# Nanobody recognition of a Bacteroidota STAS domain

The target was a STAS domain-containing protein from Bacteroidota.

Target sequence: MLEIEEFTKQDKLSLLFSGDLSVANTSEHQQQLLKAASKISHVHVKVANVENMDLSFLQLLFAWAQSMKRSGKNLTFDFLLGQEFERIFDESGFRQVFS

Starting nanobody, numbered sequentially along the chain: QVQLQESGGGLVQAGGSLRLSCAASGRTSSIFAMGWFRQAPGKEREFVAAVKLSDGRTYNADSVKGRFTISRDNAKNTVSLQMNSLKPEDTAVYYCAASQIFTDREDLYDYWGQGTQVTVSS

Backbone model:
Amino acid sequence: MLEIEEFTKQDKLSLLFSGDLSVANTSEHQQQLLKAASKISHVHVKVANVENMDLSFLQLLFAWAQSMKRSGKNLTFDFLLGQEFERIFDESGFRQVFS
Amino acid sequence: QVQLQESGGGLVQAGGSLRLSCAASGRTSSIFAMGWFRQAPGKEREFVAAVKLSDGRTYNADSVKGRFTISRDNAKNTVSLQMNSLKPEDTAVYYCAASQIFTDREDLYDYWGQGTQVTVSS
Repeated sequence: MLEIEEFTKQDKLSLLFSGDLSVANTSEHQQQLLKAASKISHVHVKVANVENMDLSFLQLLFAWAQSMKRSGKNLTFDFLLGQEFERIFDESGFRQVFS
Repeated sequence: QVQLQESGGGLVQAGGSLRLSCAASGRTSSIFAMGWFRQAPGKEREFVAAVKLSDGRTYNADSVKGRFTISRDNAKNTVSLQMNSLKPEDTAVYYCAASQIFTDREDLYDYWGQGTQVTVSS
């Protein structure tokens, strides 16, 4: 699930990813990300309460993040993963990519 | 599709109070936030307040902060705006709106009610 929050005075886009973050939901997440993007200068991404996560999600998030960086956005990431997913996240090398 | 219906508008003296309600019907599972906008004669429509339907968090425009309170009742698919300490400047048509995004941006609201008139006399 992706929850999106944006308020003009805060100049901040907040994204919360939770639940099943796998290939099954990648197309829906991509469509939601496209709808949210506009004149935001700062983007905060939180990943929490994860029930499932695969490399397709991490690849989507990375591709989207690179697109935001190329358009001049400032991104911050907060990954609150359980022990199983922390291991996968660390072993894949993606933690350093999002730092 | 989502349909929104406002109620509770009317005439009130300055310093008085009103409570607006907005009932949502149709495919309400597709909305994530509901809010209120207002438009005074000859002015652009402006954001008033919004509530996140999943957890009840709210965001108010500075012009109404401390005077207006938005709240939700998910069991009835309704959102209310309690308006206290009303001023003549609050006179406007008030619109209920719904969005997939918790936001103050008018262009991100996909569904709109017909509006309800609020008139504050001095």

All structures and binding effects described here were computed rather than measured, so however plausible, they remain predictions.

## CDR3 and the target's N-terminal strand

The variant p.Gln100Glu scored level with the starting design, which remained the current lead. In the binder's CDR3, Gln100 had hydrogen-bonded to target Lys35, and glutamate turned this into a salt bridge. Charge pairing may have gained little over an existing hydrogen bond, since charged groups cost more to strip of water.

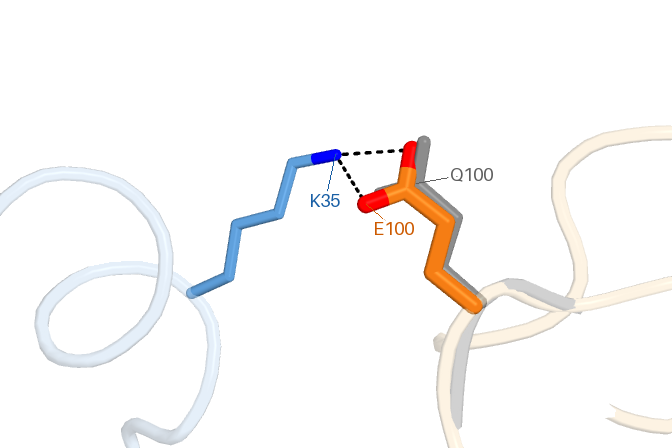
The substitution p.Gln100Glu beside target Lys35, with the old side chain in gray, the new one in orange and target residues in blue. Here and below, any dashes link polar atoms that lie close in one sampled model; the text follows the consensus of the predictions, so the two can differ.

The CDR3 pair p.Phe102Asn + p.Asp104Ile was predicted to weaken binding. Binder Phe102 had paired backbone to backbone with target Ile4 and Glu6 while lying against Glu5 and Phe7. Asn102 paired with target Leu2 and Ile4 instead and hydrogen-bonded to Glu3, in a different binding pose. Ile104 kept none of the aspartate's contacts with target Phe7 and Thr8. Either substitution could have shifted the loop along the strand.

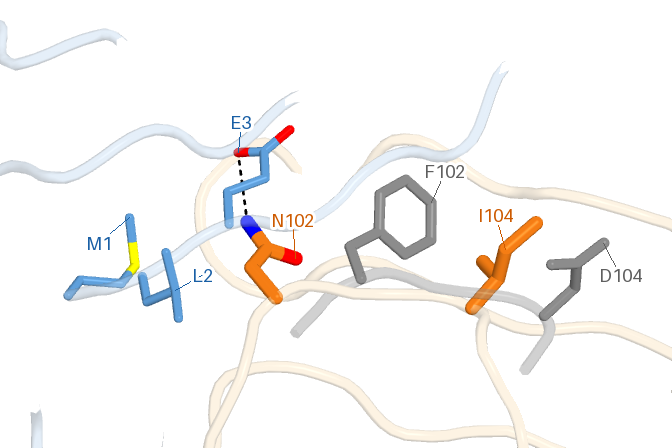
The pair p.Phe102Asn + p.Asp104Ile near target Met1, Leu2 and Glu3, with the old binder superimposed on the new pose.

With p.Lys52Thr + p.Tyr59Glu, both in CDR2, predicted binding was essentially unchanged. Thr52 gave up the lysine's salt bridge to target Glu3, whereas Glu59 still rested on target Phe7 and added a hydrogen bond to Gln10. Binder Gln100 lost its bond to target Lys35, but binder Phe47, Ile101 and Arg105 made new contacts. Gains and losses apparently balanced, and the pair was not kept.

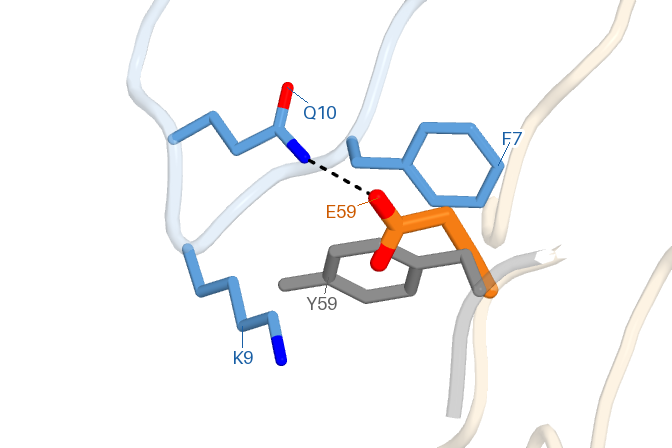
The substitution p.Tyr59Glu with target Phe7, Lys9 and Gln10.

The combination p.Tyr59Ser + p.Phe102Trp scored below the current lead. Binder Ser59 still touched target Phe7, and Trp102 preserved the backbone pairing and packing of phenylalanine. Binder Arg105, however, now lay near the like charge of target Lys39. Repulsion may have contributed, but the contacts did not show which substitution was responsible.

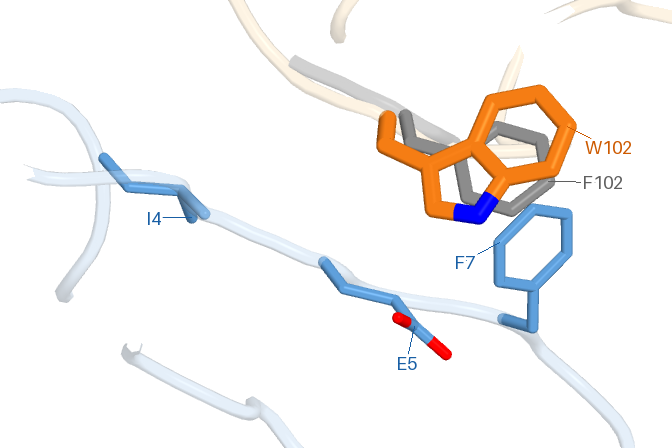
The substitution p.Phe102Trp with target Ile4, Glu5 and Phe7.

A large loss of binding was predicted for p.Lys52His + p.Phe102Leu. The variant could not be placed reliably on the target, so its contacts were unknown. It had removed both the lysine that paired with target Glu3 and the aromatic ring that covered target Glu5 and Phe7.

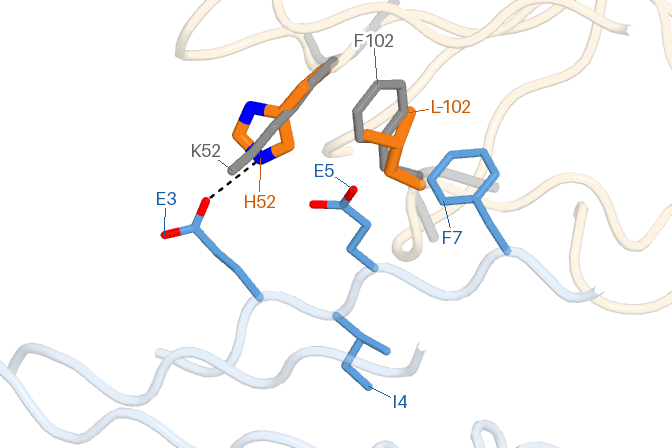
The pair p.Lys52His + p.Phe102Leu with target Glu3, Ile4, Glu5 and Phe7.

In CDR3, p.Arg105Trp made no appreciable difference to predicted binding and was set aside. Arginine had formed a salt bridge with target Glu6 and leaned on Thr8. Tryptophan lay against both and against target Lys39, while binder Ile101 gained contact with target Lys35. The broader packing seemed to compensate for the lost charge pair.

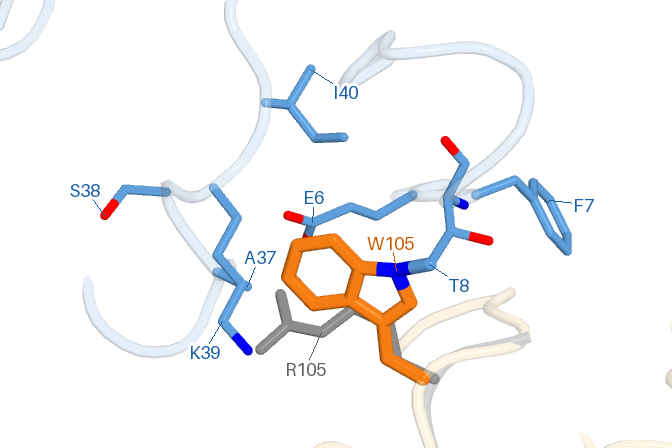
The substitution p.Arg105Trp among target Glu6, Thr8, Lys39 and their neighbours.

The variant p.Thr103Asp + p.Asp104Tyr scored far below the current lead, and no dependable complex emerged. Binder Thr103 had hydrogen-bonded to the backbone of target Glu6, and binder Asp104 to both the backbone and side chain of target Thr8. Changing both probably disrupted a closely fitted polar stretch of CDR3.

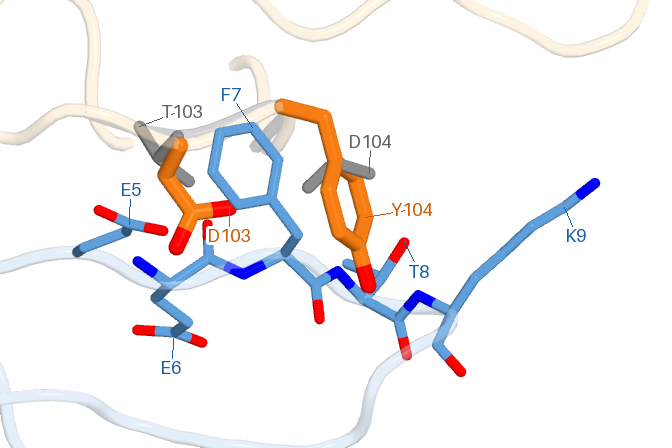
The variant p.Thr103Asp + p.Asp104Tyr superimposed on the earlier design's pose, with target Glu5 through Lys9.

## CDR1 and CDR2 near target Glu3

The pair p.Phe32Leu + p.Ser54Arg was predicted to strengthen binding and became the current lead. In CDR1, leucine sat against target Glu3 as phenylalanine had. In CDR2, Ser54 had only grazed that glutamate, whereas arginine formed a salt bridge with it and lay against target Met1. A long cationic side chain beside an acidic strand was the likelier source of the gain, although neither substitution was tested alone.

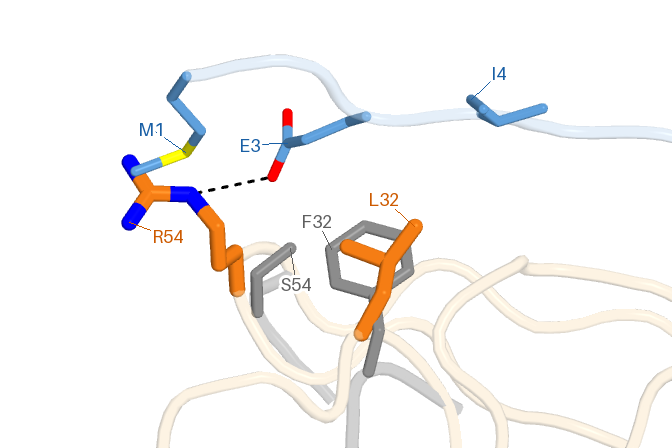
The pair p.Phe32Leu + p.Ser54Arg with target Met1, Glu3 and Ile4.

Within CDR2, p.Arg54Lys + p.Tyr59Ile scored below the new lead. Lys54 retained the salt bridge to target Glu3 but no longer reached Met1, and Ile59 stayed against target Phe7. New contacts from binder Lys52 to target Glu5 and from binder Arg105 to target Glu6 did not make up the difference. Arginine's broader surface, tyrosine's ring or both may have mattered.

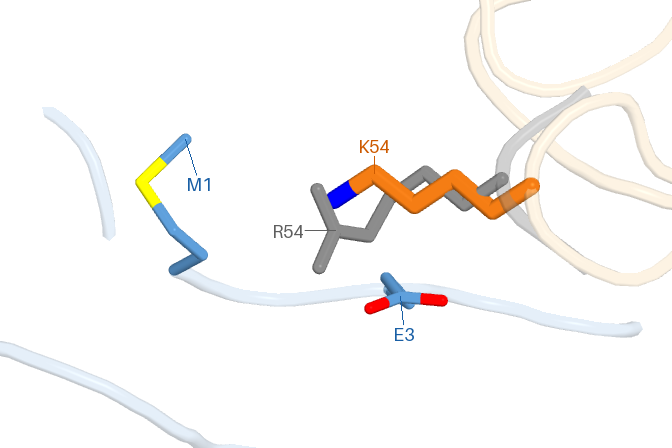
The substitution p.Arg54Lys with target Met1 and Glu3.

## CDR3 along target Glu6 to Thr8

On its own, p.Asp104Tyr was predicted to weaken binding sharply. No trustworthy binding geometry was found. A bulky phenol presumably could not reproduce the short hydrogen-bonding reach of the binder's aspartate toward target Thr8.

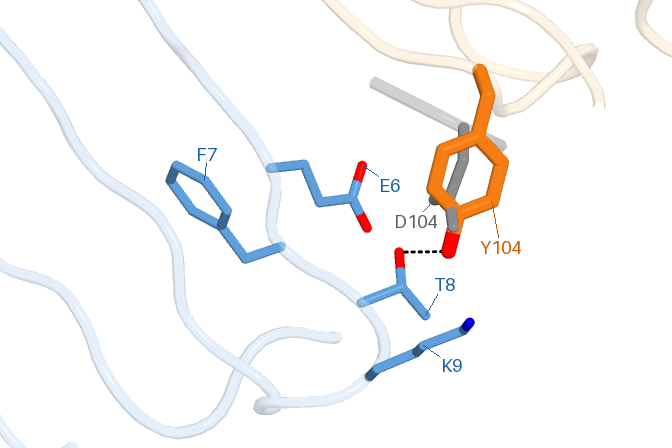
The substitution p.Asp104Tyr with target Glu6, Phe7, Thr8 and Lys9.

The single substitution p.Thr103Asp scored far below the current lead, and its placement on the target was also uncertain. It traded the threonine that bonded to the backbone of target Glu6 for a negative charge next to that acidic residue, making repulsion a reasonable explanation. Each half of the earlier double variant was thus damaging by itself.

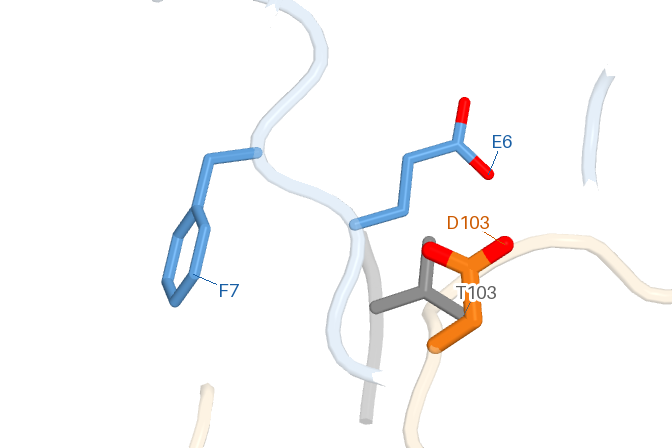
The substitution p.Thr103Asp with target Glu6 and Phe7.

For p.Leu32Pro + p.Asp104Asn, the prediction was much weaker binding. Binder Pro32 lost touch with target Glu3. Asn104 still met target Phe7 but made no hydrogen bond to Thr8, despite its similarity to aspartate. Binder Gln100 also released target Lys35, though Ile101 gained contact with target Glu5. The carboxylate itself may have been needed, but proline could also have distorted CDR1.

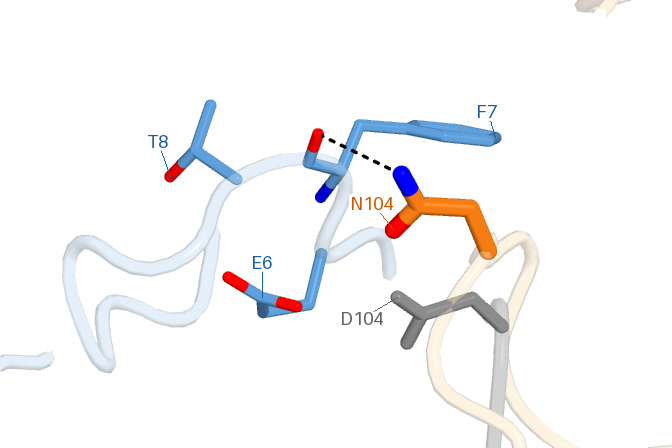
The substitution p.Asp104Asn with target Glu6, Phe7 and Thr8.

## CDR3 between the strand and target Lys35 to Ala37

The substitution p.Leu108Arg scored above the current lead and replaced it. The binder's leucine had made only marginal contact with target Glu6 and Lys35. Arginine formed a salt bridge with Glu6 and hydrogen-bonded to the backbone of target Lys35 and Ala37, while binder Thr103 and Arg105 settled against Glu6. Its guanidinium group appeared well suited to joining a carboxylate on the strand to backbone carbonyls at the end of a helix.

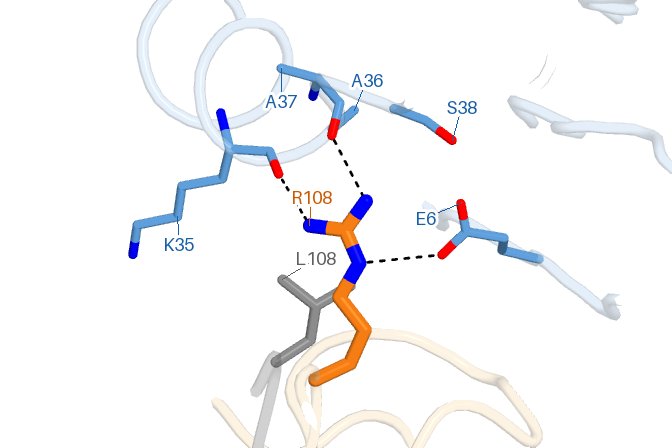
The substitution p.Leu108Arg with target Glu6 and Lys35 through Ser38.

The pair p.Phe102Leu + p.Asp104Met was predicted to weaken binding greatly. Leu102 kept the backbone pairing but lost target Phe7, and Met104 made no lasting contact. Binder Thr103 moved its hydrogen bond from the backbone of target Glu6 to the side chain, and binder Asp62 and Arg105 let go of target Lys9 and Thr8, respectively. New contacts from binder Tyr59 and Gln100 did not offset this apparent loosening.

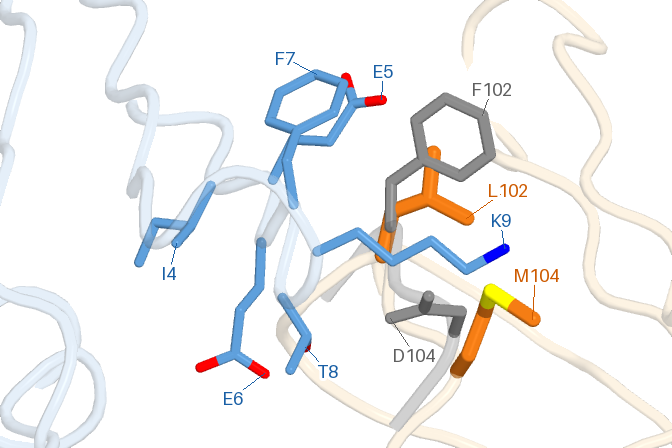
The pair p.Phe102Leu + p.Asp104Met along target Ile4 through Lys9.

By itself, p.Phe102Leu scored below the current lead, though by less than the pair, implying that Met104 had added to that loss. Leucine preserved the backbone pairing and touched both target Glu5 and Phe7. Elsewhere, binder Leu32, Asp62 and Gln100 lost their contacts with target Glu3, Lys9 and Lys35, while binder Lys52 and Thr103 gained polar ones. The flat aromatic ring may have seated the whole interface better than a branched side chain.

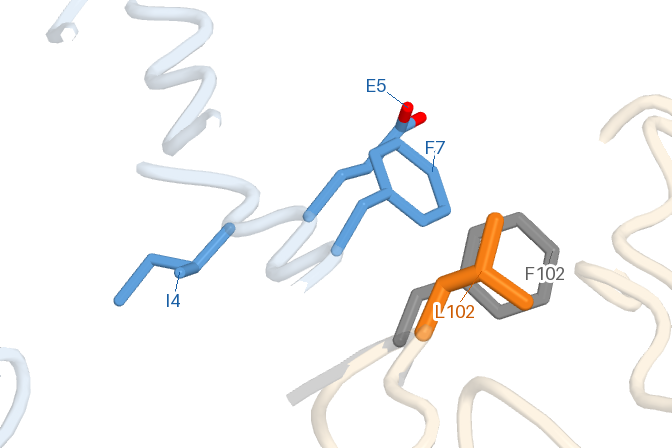
The substitution p.Phe102Leu with target Ile4, Glu5 and Phe7.

Together, p.Gln100Glu + p.Arg105Asn were predicted to strengthen binding, and this variant became the current lead. Glu100 again formed a salt bridge with target Lys35. Asn105 replaced the arginine's salt bridge to target Glu6 with a hydrogen bond and stayed against Thr8. Binder Asp104 gained backbone pairing with Glu6, Thr103 bonded to its side chain, and Lys52 paired with target Glu5, although framework Asp62 lost target Lys9.

With binder Arg108 already serving target Glu6, a smaller neutral neighbour may have let the loop fit more closely. Glu100 had been neutral alone, but in an earlier background, so the gain could not be assigned to either substitution.

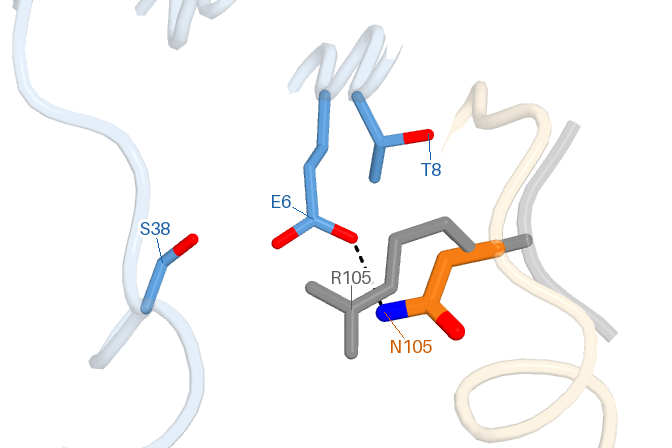
The substitution p.Arg105Asn with target Glu6, Thr8 and Ser38.

On this new lead, p.Phe102Leu scored lower. Its own contacts again matched those of phenylalanine, but binder Leu32 drew away from target Glu3 and binder Asn105 from target Thr8. The recurring loss of contacts elsewhere supported a positioning role for the ring.

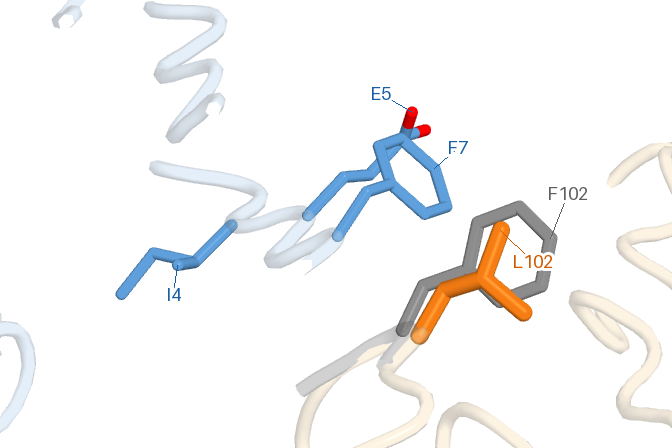
The substitution p.Phe102Leu beside target Ile4, Glu5 and Phe7.

The variant p.Arg108Gly scored far below the current lead. Glycine made no stable contact, forfeiting the salt bridge to target Glu6 and the hydrogen bonds to the backbone of target Lys35 and Ala37. Added loop flexibility may have compounded the loss of this cross-link.

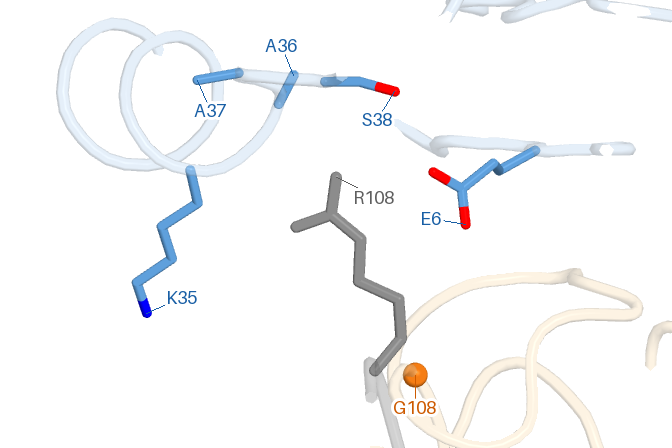
The substitution p.Arg108Gly with target Glu6 and Lys35 through Ser38.

## The interface as a whole

The best design carried p.Phe32Leu + p.Ser54Arg + p.Gln100Glu + p.Arg105Asn + p.Leu108Arg. It scored far above the starting nanobody, and its interface was predicted with confidence.

Final sequence: QVQLQESGGGLVQAGGSLRLSCAASGRTSSILAMGWFRQAPGKEREFVAAVKLRDGRTYNADSVKGRFTISRDNAKNTVSLQMNSLKPEDTAVYYCAASEIFTDNEDRYDYWGQGTQVTVSS

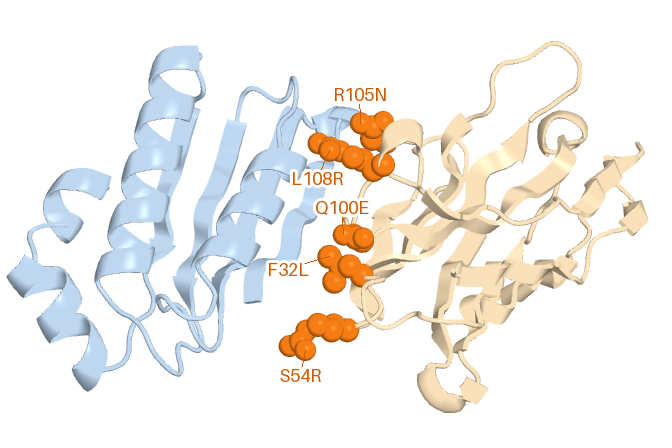
The whole final complex, with the target in pale blue, the binder in pale orange and side chains that differ from the start as orange spheres.

The predictions favored a CDR3 that paired its backbone with the target's N-terminal strand at Ile4 and Glu6. Binder positions 102 to 104 formed the core: phenylalanine against target Glu5 and Phe7, a small neutral hydroxyl at Thr103 beside target Glu6, and aspartate at 104 bonding to target Thr8.

Around that core, they favored long cationic side chains facing the strand's glutamates. Binder Arg108 joined target Glu6 to the backbone of Lys35 and Ala37, and binder Lys52, Arg54 and Arg57 covered target Glu3 and Glu5. Binder position 100 accepted glutamine or glutamate opposite target Lys35, and position 105 needed no charge, with Glu100 and Asn105 favored together.

The changes to avoid, on these predictions, were an acid at binder position 103, leucine at 102, glycine at 108 and replacement of Asp104. Every variant lacking that aspartate scored lower, although only tyrosine was tested there alone.